Q: Which surface of catechol 2,3-dioxygenase, here a sequence from the Terrabacteria group, does this antibody Fv cover? The target sequence is: MNITHASFVTLPVADQDRALRFYTEVLGFEVTADLDMPQGRWLQVAPKGAQTVFTLSGPGMGRGSGGVPREGGAEPGTTRGIMLVTTDVDADCERLAQAGVSVQGPDDLPWGRMAGFQDPDGNGLMLLTEAAQ
The starting heavy chain (HC) and light chain (LC) are: VH: EVQLQESGPSLVKPSQTLSLTCSVTGDSIIFGVWSWIRKFPGNKLEYMGYIDFFGITIYHPSLKSRISITRDTSKNQYYLQLNSVTTEDTATYYCARLGRDYWGQGTSVTVSS VL: DIVLTQSPATLSVTPGDSVSLSCRASQSLGTRLHWYQQKSHESPRLLIKYASELLSGIPSRFSGSGSGTDFTLSINSVETEDFGMYFCQQAYSSLLTFGGGTKLEIK

Structure prediction before any mutation:
Amino acid sequence: MNITHASFVTLPVADQDRALRFYTEVLGFEVTADLDMPQGRWLQVAPKGAQTVFTLSGPGMGRGSGGVPREGGAEPGTTRGIMLVTTDVDADCERLAQAGVSVQGPDDLPWGRMAGFQDPDGNGLMLLTEAAQ
Amino acid sequence: EVQLQESGPSLVKPSQTLSLTCSVTGDSIIFGVWSWIRKFPGNKLEYMGYIDFFGITIYHPSLKSRISITRDTSKNQYYLQLNSVTTEDTATYYCARLGRDYWGQGTSVTVSS
Amino acid sequence: DIVLTQSPATLSVTPGDSVSLSCRASQSLGTRLHWYQQKSHESPRLLIKYASELLSGIPSRFSGSGSGTDFTLSINSVETEDFGMYFCQQAYSSLLTFGGGTKLEIK
């Protein structure tokens, strides 16, 4: 196999501008792409220097020019299982709480110290400070 | 403030299924890892298993043929089912959040004819 | 699975005594071991995480030490409220296990 990395993960959102503000202003991510495409706005964000990026997929991304969702489009806020590695989950939870984000944890687990939260559309995100060896 | 509360029968007959509910308030169970622990007569603790934020379960090997842990995120509850119980399953059952010091008060279950 | 052996099984002391409780693991855990207290008619309470990190609100007379396979919970000058069961729990494997417990009782 010659796979080198994951290119992107999709985060379905109802409002791409609102999501963009959250990911850049609250999470501190950078815009890695923001393009007008025939099928809709192609909007991507990521932590600085990250190889894998997040696509903030809007309702029109299903290429329904009349606003009708196409087959295969995901409902906003349905993504789960995103784990973001951080060097200081406690500091991050503090910043999230100051921004009005409800945070669960941090919890001490066998694989590290972990917290969870949702973006404005309800997509689930987790923060992990990995366990020391 | 996070609170966990066990509920279910206090008496179950041998060969029946023990069904317990943990009701969680103060936090959503969508995140975190939610566990069941039991304390036997004689003060031994057993970590029965847990359900994680993906809905994936880990069970104690001695129980894996009989145990099921499930959740209902809309009700903010998670559940224990233990099939084919015997008198050796008599214990106090606790629900708890793994990695934080959040425990229910415990519910005493006796398996007896 | 990882076996935790606690000793002694029972420890009878007078208030004011200082005590040490042992937990031995069947394999190295690094420092990934937690200590719980359970008093009669109460749920377990976490005292110490990661072998030596005392939780907020736990009296400073409690301390933990050790790494690898040998761990110790120490209580300096036992108070009457300290009597009960003490359990170690390994946090190394996703298949979590408890030790057999040490009962701390009044002499």
């Amino acid at each position: 196999m010659n796979i080198t990395h994951a290119s992107f993960v999709t985060l379905p959102v109802a409002d791409q501008d609102r999501a963009l503000r959250f990911y850049t202003e609250v999470l501190g991510f950078e815009v890695t792409a923001d393009l007008d495409m025939p099928q809709g706005r192609w909007l991507q964000v990521a932590p600085k220097g990250a190889q894998t990026v997040f696509t903030l997929s809007g309702p029109g991304m299903g290429r329904g020019s009349g606003g009708v969702p196409r087959e295969g489009g995901a409902e906003p806020g349905t993504t789960r299982g995103i784990m973001l590695v951080t060097t200081d989950v406690d500091a991050d939870c503090e910043r999230l709480a100051q921004a009005g984000v409800s945070v669960q944890g941090p919890d001490d687990l066998p694989w590290g110290r972990m917290a969870g939260f949702q973006d404005p559309d309800g997509n689930g995100l987790m923060l992990l400070t990995e366990a020391a060896q | 403030e996070v609170q966990l509360q066990e509920s279910g029968p206090s008496l179950v007959k041998p060969s029946q299924t023990l069904s317990l509910t943990c009701s969680v308030t103060g936090d959503s169970i969508i995140f975190g890892v939610w566990s069941w622990i039991r304390k036997f007569p004689g003060n031994k603790l057993e970590y029965m298993g847990y359900i994680d934020f993906f809905g994936i379960t880990i069970y104690h090997p001695s129980l894996k043929s009989r145990i099921s842990i499930t959740r209902d995120t809309s009700k903010n509850q998670y559940y224990l089912q233990l099939n084919s119980v015997t008198t050796e399953d008599t214990a106090t059952y606790y629900c708890a959040r793994l990695g934080r010091d959040y425990w229910g008060q415990g519910t005493s279950v006796t398996v007896s004819s | 699975d990882i076996v935790l052996t606690q000793s002694p099984a029972t420890l009878s002391v007078t208030p004011g005594d200082s005590v040490s409780l042992s937990c031995r693991a069947s394999q190295s855990l690094g420092t990934r071991l937690h200590w719980y207290q359970q008093k009669s008619h109460e749920s377990p309470r976490l005292l110490i995480k990661y072998a030596s990190e005392l939780l907020s609100g736990i009296p400073s007379r409690f301390s933990g030490s050790g790494s690898g396979t040998d761990f110790t919970l120490s209580i300096n000058s036992v108070e009457t409220e300290d009597f009960g069961m003490y359990f170690c729990q390994q946090a190394y494997s996703s298949l979590l296990t408890f030790g057999g417990g040490t009962k701390l009782e009044i002499k």

A: It covers a patch of strands and loops with three characters. One part is oily: target Met83, Leu109, Trp111, Met114 and Met126. One is acidic: target Asp107 and Asp108. The third is a more polar edge around target Gln104 and Gln118. In the starting design, HC Phe53 and Phe54 lie on the methionines, HC Arg97 forms a salt bridge with target Asp107, and LC Lys49 forms one with target Asp108, though close to the positive target Arg113. HC Phe31 covers the polar edge. Residues are numbered straight along each chain. Both the structures and the verdicts on binding here are predicted by computation; none is a measurement.

Q: Take a mutant with three HC replacements: leucine in place of Ser28, threonine in place of Phe31 and tyrosine in place of Leu98. How does it compare with the starting design, the first parent?

A: In the parent, the backbone of Ser28 hydrogen-bonds to target Gln104, Phe31 spreads over target Gln104, Gly116, Phe117, Gln118 and Gly124, and Leu98 rests on target Leu109. The mutant is computed to be unfavorable, so the parent stays. None of the three new residues gets a reliable placement. Threonine is much smaller than phenylalanine, so lost coverage may contribute, but the replacements can't be separated.

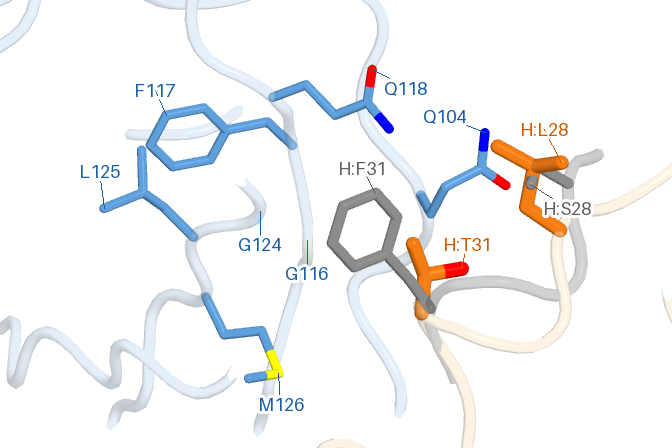
HC Phe31 to threonine and Ser28 to leucine, with old side chains gray, new ones orange and target residues, including Gln104, Phe117 and Gln118, blue. Only one of the repeated predictions is pictured each time, with dashes for its possible hydrogen bonds; the text follows the consensus of the predictions, so the two can differ.

Q: What about one HC replacement on that same parent, phenylalanine in place of Leu98?

A: Leu98 sits in CDR-H3 against target Leu109, one oily side chain against another. Phenylalanine there is computed to be unfavorable, and the parent is kept. The new ring has no dependable position in the model. It is as oily as leucine but bulkier, so size is the likelier problem.

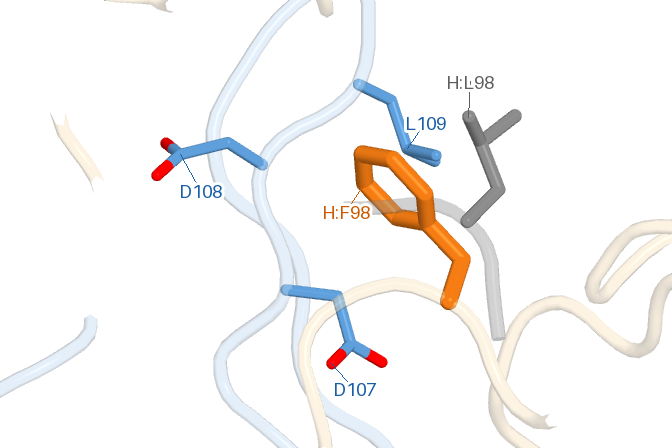
HC Leu98 to phenylalanine, near target Asp107, Asp108 and Leu109.

Q: Next, glycine in place of HC Ser28, serine in place of HC Phe31 and arginine in place of LC Tyr50?

A: The two HC residues have the contacts already described, while LC Tyr50 touches target Asp108 and hydrogen-bonds to it. Again the prediction is unfavorable, and the parent doesn't change. No new contact can be read with confidence. Serine, like threonine, offers far less surface than Phe31, which may matter, but the arginine and glycine changed at the same time.

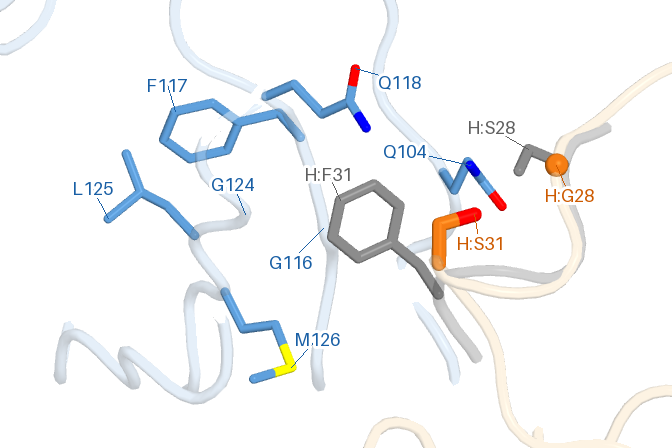
HC Phe31 to serine and Ser28 to glycine, laid onto the parent's pose, with target Gln104, Phe117 and Gln118 among the residues drawn.

Q: And glutamate in place of HC Ile30, alone?

A: Ile30, in CDR-H1, makes only slight contact with target Arg80 and Gln118. The replacement is computed to be strongly favorable, and this mutant becomes the parent. Glu30 now forms a salt bridge with target Arg80, and LC Arg32 gains a hydrogen bond to the backbone of target Ala132. The likely reason is charge: an acid suits a basic neighbor better than an oily side chain does.

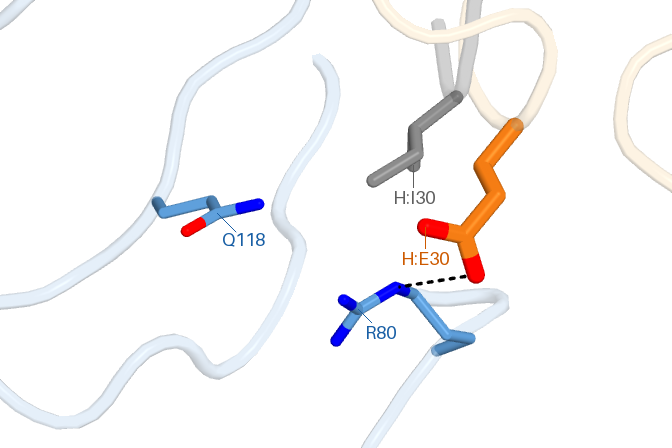
HC Ile30 to glutamate, beside target Arg80 and Gln118.

Q: On the Glu30 parent, try three HC replacements together: alanine in place of Gly32, glycine in place of Ile56 and histidine in place of Arg100.

A: Gly32 just grazes target Asp107, Ile56 has no steady target contact, and Arg100 lies on target Gly105 and Asp107 while hydrogen-bonding to the backbone of Gly105. Together the replacements are computed to be favorable, and all three carry forward. His100 hydrogen-bonds to target Asp107 and to the backbone of target Pro106, while Ala32 adds a light touch on target Met114. Histidine's polar ring plausibly suits this spot, but the gain belongs to the set.

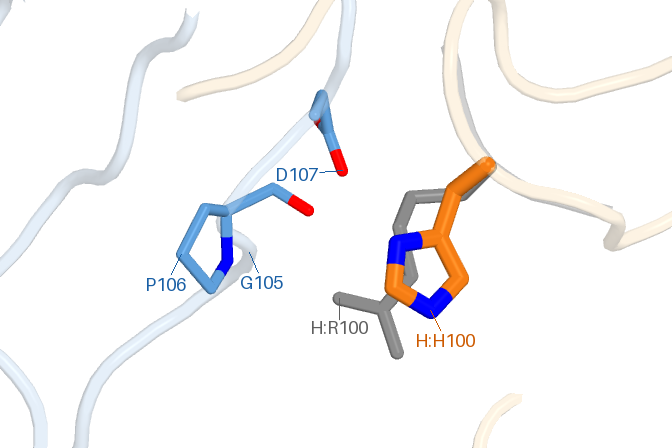
HC Arg100 to histidine, near target Gly105, Pro106 and Asp107.

Q: Now tyrosine in place of HC Phe53?

A: Phe53, in CDR-H2, lies on target Met83, Trp111, Met114 and Met126. With tyrosine the mutant is computed as favorable, and it becomes the parent. Tyr53 keeps all four contacts and adds a hydrogen bond to target Trp111, while HC Phe31 loses its contact with target Met126. Tyrosine probably helps by keeping the aromatic ring and adding a polar group.

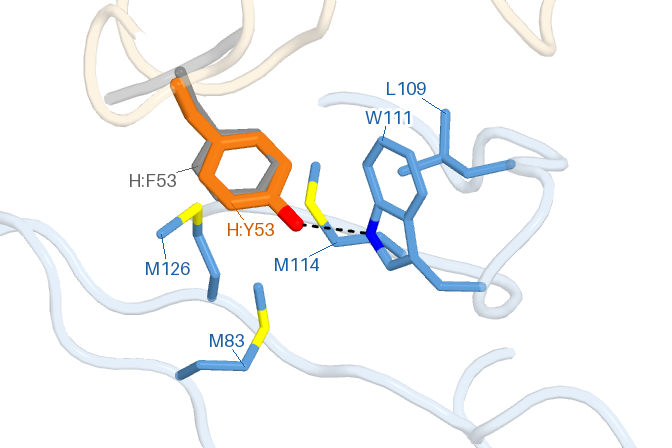
HC Phe53 to tyrosine, among target Met83, Leu109, Trp111, Met114 and Met126.

Q: What does glutamine in place of LC Tyr50 do?

A: Tyr50 both touches and hydrogen-bonds to target Asp108. The replacement is computed to be neutral, so the parent stands. Gln50 keeps only a faint contact with Asp108 and shows no hydrogen bond. That suggests the tyrosine's visible contacts contribute little to the predicted binding.

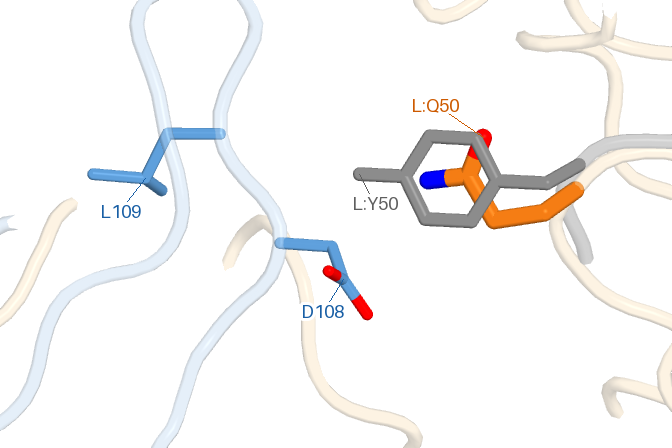
LC Tyr50 to glutamine, near target Asp108 and Leu109.

Q: Suppose isoleucine takes the place of HC Glu30 in the current parent?

A: Glu30 rests against target Arg80 and holds a salt bridge with it. Losing it is computed to be strongly unfavorable, and the parent keeps its glutamate. Ile30 has no trustworthy placement. An uncharged side chain can't form that salt bridge, which probably explains much of the loss.

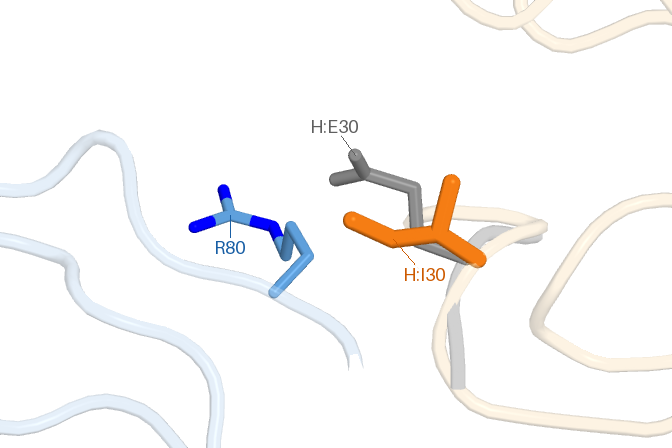
HC Glu30 to isoleucine, laid onto the parent's pose, beside target Arg80.

Q: And if that isoleucine comes with glycine in place of HC Ala32 and phenylalanine in place of HC Tyr53?

A: Besides the salt bridge at Glu30, the parent has light contacts from Ala32 to target Asp107 and Met114, and Tyr53 on its oily cluster with a hydrogen bond to target Trp111. This mutant, too, is computed to be strongly unfavorable, and the parent is unchanged. No replaced residue is placed confidently. The missing charge at position 30 is a likely contributor, though this set can't apportion the loss.

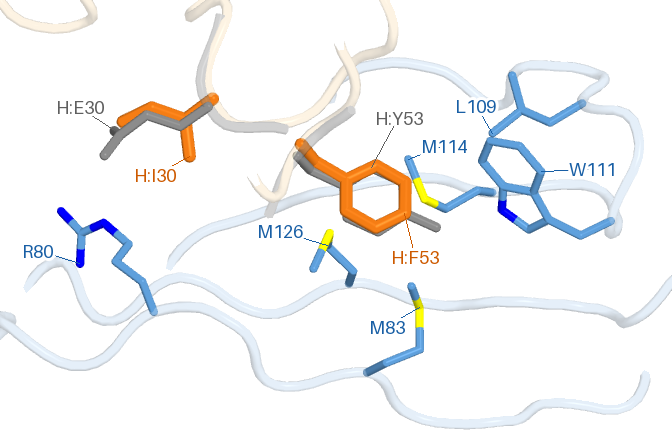
HC Tyr53 to phenylalanine and Glu30 to isoleucine, with target Arg80, Trp111 and Met114 among the residues drawn.

Q: What of aspartate in place of HC Glu30?

A: The residue to match is again the glutamate bound to target Arg80. Aspartate is computed to be neutral, and the parent stays as it is. Asp30 keeps both the contact and the salt bridge, and HC Phe31 regains target Met126. Negative charge appears to matter more here than side-chain length.

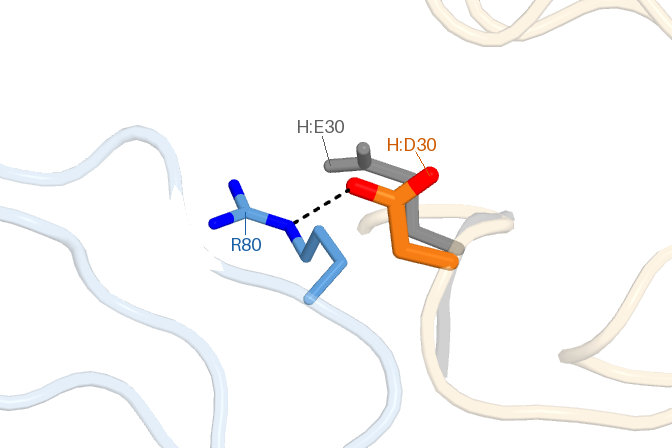
HC Glu30 to aspartate, beside target Arg80.

Q: Aspartate in place of HC Phe54?

A: Phe54, in CDR-H2, touches target Gly81 and Met126. Its replacement comes out computed as neutral, leaving the parent in place. Asp54 has no steady target contact, while HC Phe31 picks up target Met126. That new contact may offset part of what Phe54 gives up.

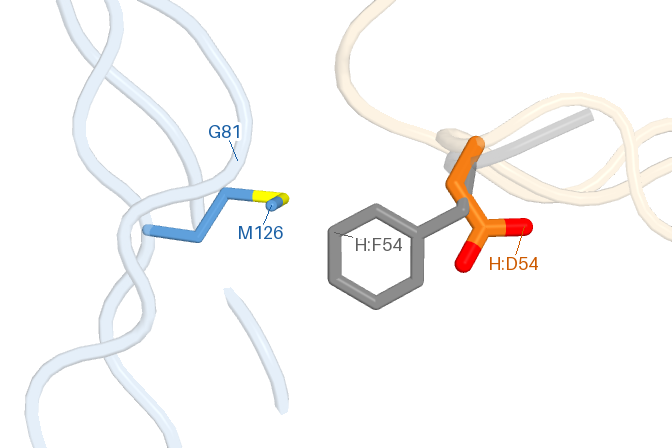
HC Phe54 to aspartate, near target Gly81 and Met126.

Q: And the same aspartate at HC Phe54, together with isoleucine in place of HC Gly56 and methionine in place of LC Ala91?

A: Phe54 has the contacts just described, Gly56 has none that last, and Ala91, in CDR-L3, only brushes target Pro110. This combination is computed to be favorable, and all three replacements enter the parent. Met91 now covers target Leu109 and Pro110, Asp54 grazes Gly81, and Ile56 still has no steady contact. Methionine's larger oily surface may help, but neither it nor Ile56 is tested alone.

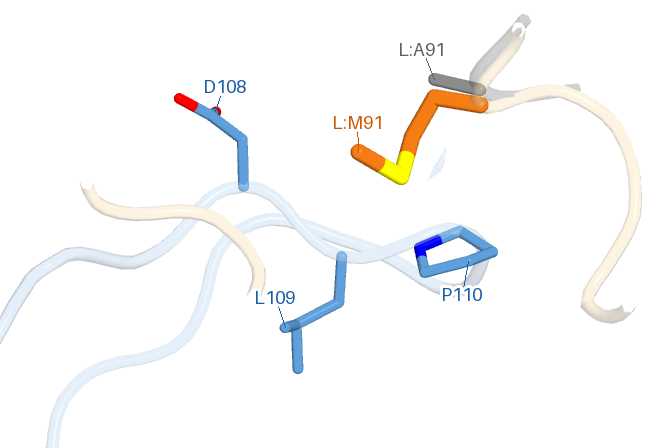
LC Ala91 to methionine, near target Asp108, Leu109 and Pro110.

Q: Next, glutamine in place of HC Glu30, tryptophan in place of HC Arg97 and phenylalanine in place of LC Lys49?

A: Each old residue holds a salt bridge: Glu30 with target Arg80, Arg97 with target Asp107, and Lys49 with target Asp108. The mutant is computed to be strongly unfavorable, and the parent remains. None of the new side chains has a dependable position. All three are uncharged, so the salt bridges can't form, though their separate shares are unknown.

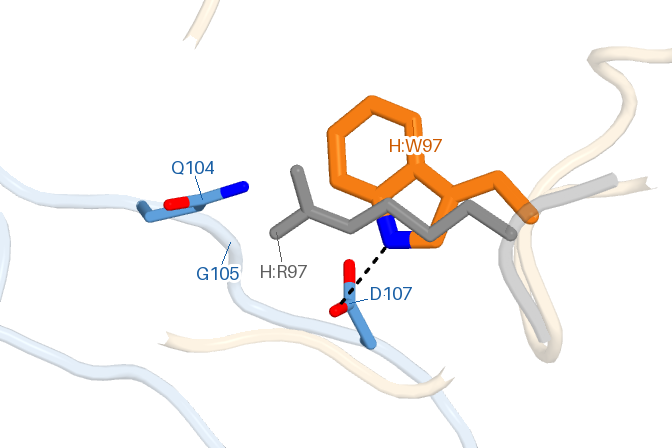
HC Arg97 to tryptophan, near target Gln104, Gly105 and Asp107.

Q: Phenylalanine in place of HC Tyr53, by itself?

A: Tyr53 touches target Met83, Trp111, Met114 and Met126 and hydrogen-bonds to Trp111. Phenylalanine is computed to be unfavorable, so the parent keeps tyrosine. Phe53 still covers the three methionines but loses both the contact and the hydrogen bond with Trp111, and the backbone hydrogen bond from HC Ser28 to target Gln104 also disappears. The lost polar group is a likely cause.

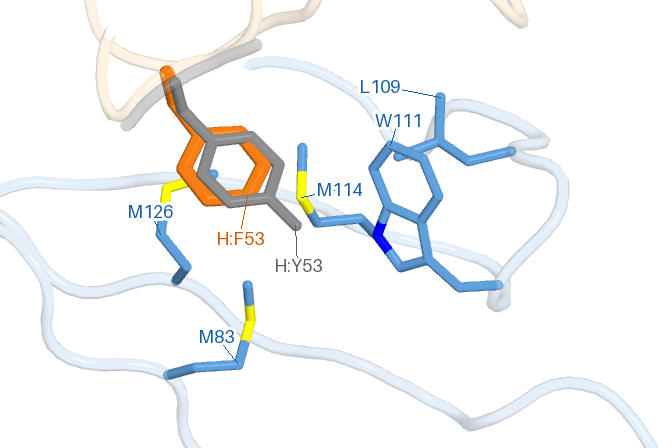
HC Tyr53 to phenylalanine, among target Met83, Leu109, Trp111, Met114 and Met126.

Q: And asparagine in place of HC Asp27, glycine in place of HC Tyr50 and leucine in place of HC Tyr53?

A: Asp27 lies against target Gln104, HC Tyr50 against target Trp111, and Tyr53 has the contacts just listed. Together the replacements are computed to be strongly unfavorable, and the parent holds. No new residue is confidently placed. Two aromatic rings disappear at once, a plausible reason, but the set doesn't show which loss counts most.

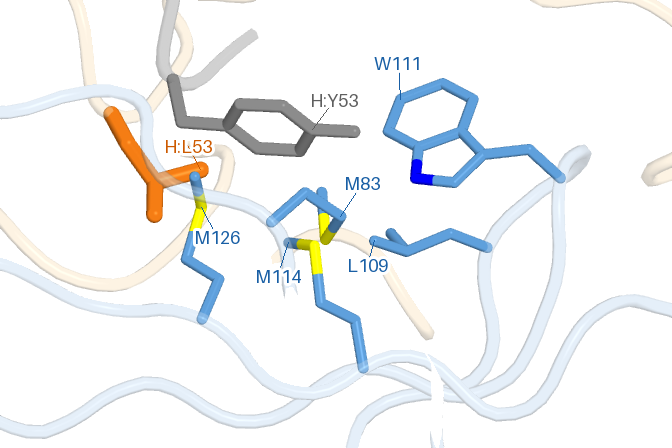
HC Tyr53 to leucine, among target Met83, Leu109, Trp111, Met114 and Met126.

Q: Which design stands at the end?

A: It is the parent carrying HC Glu30, Ala32, Tyr53, Asp54 and His100 with LC Met91; HC position 56 is back to its original isoleucine. It is computed to be strongly favorable against the starting design, with a confidently predicted interface.
The final heavy and light chains are: VH: EVQLQESGPSLVKPSQTLSLTCSVTGDSIEFAVWSWIRKFPGNKLEYMGYIDYDGITIYHPSLKSRISITRDTSKNQYYLQLNSVTTEDTATYYCARLGHDYWGQGTSVTVSS VL: DIVLTQSPATLSVTPGDSVSLSCRASQSLGTRLHWYQQKSHESPRLLIKYASELLSGIPSRFSGSGSGTDFTLSINSVETEDFGMYFCQQMYSSLLTFGGGTKLEIK

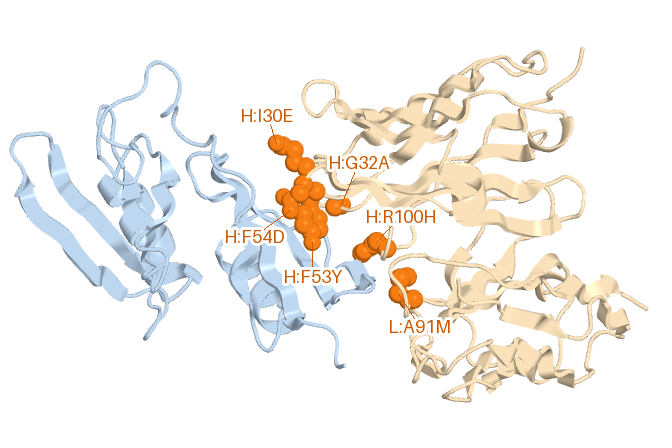
The whole final complex, with the target pale blue, the binder pale orange and the side chains that differ from the start shown as orange spheres.

Q: What, then, does this target want from a binder?

A: The predictions most clearly favor an acid at HC position 30, facing target Arg80: glutamate and aspartate do equally well, and isoleucine does much worse. At HC 53 they favor tyrosine, an aromatic ring with a polar group, over phenylalanine. At HC 98 they favor leucine against target Leu109 and disfavor bulkier phenylalanine.

Other lessons are less certain because replacements came together. Keeping a large aromatic at HC 31, positive charges at HC 97 and LC 49 facing the target's aspartates, and tyrosine at HC 50 beside Trp111 all fit the results. So do histidine at HC 100 and methionine at LC 91. HC 54 and LC 50 look tolerant: aspartate and glutamine, respectively, cost nothing noticeable. What to avoid, then, is an oily side chain facing Arg80, extra bulk at HC 98, and giving up the polar group at HC 53.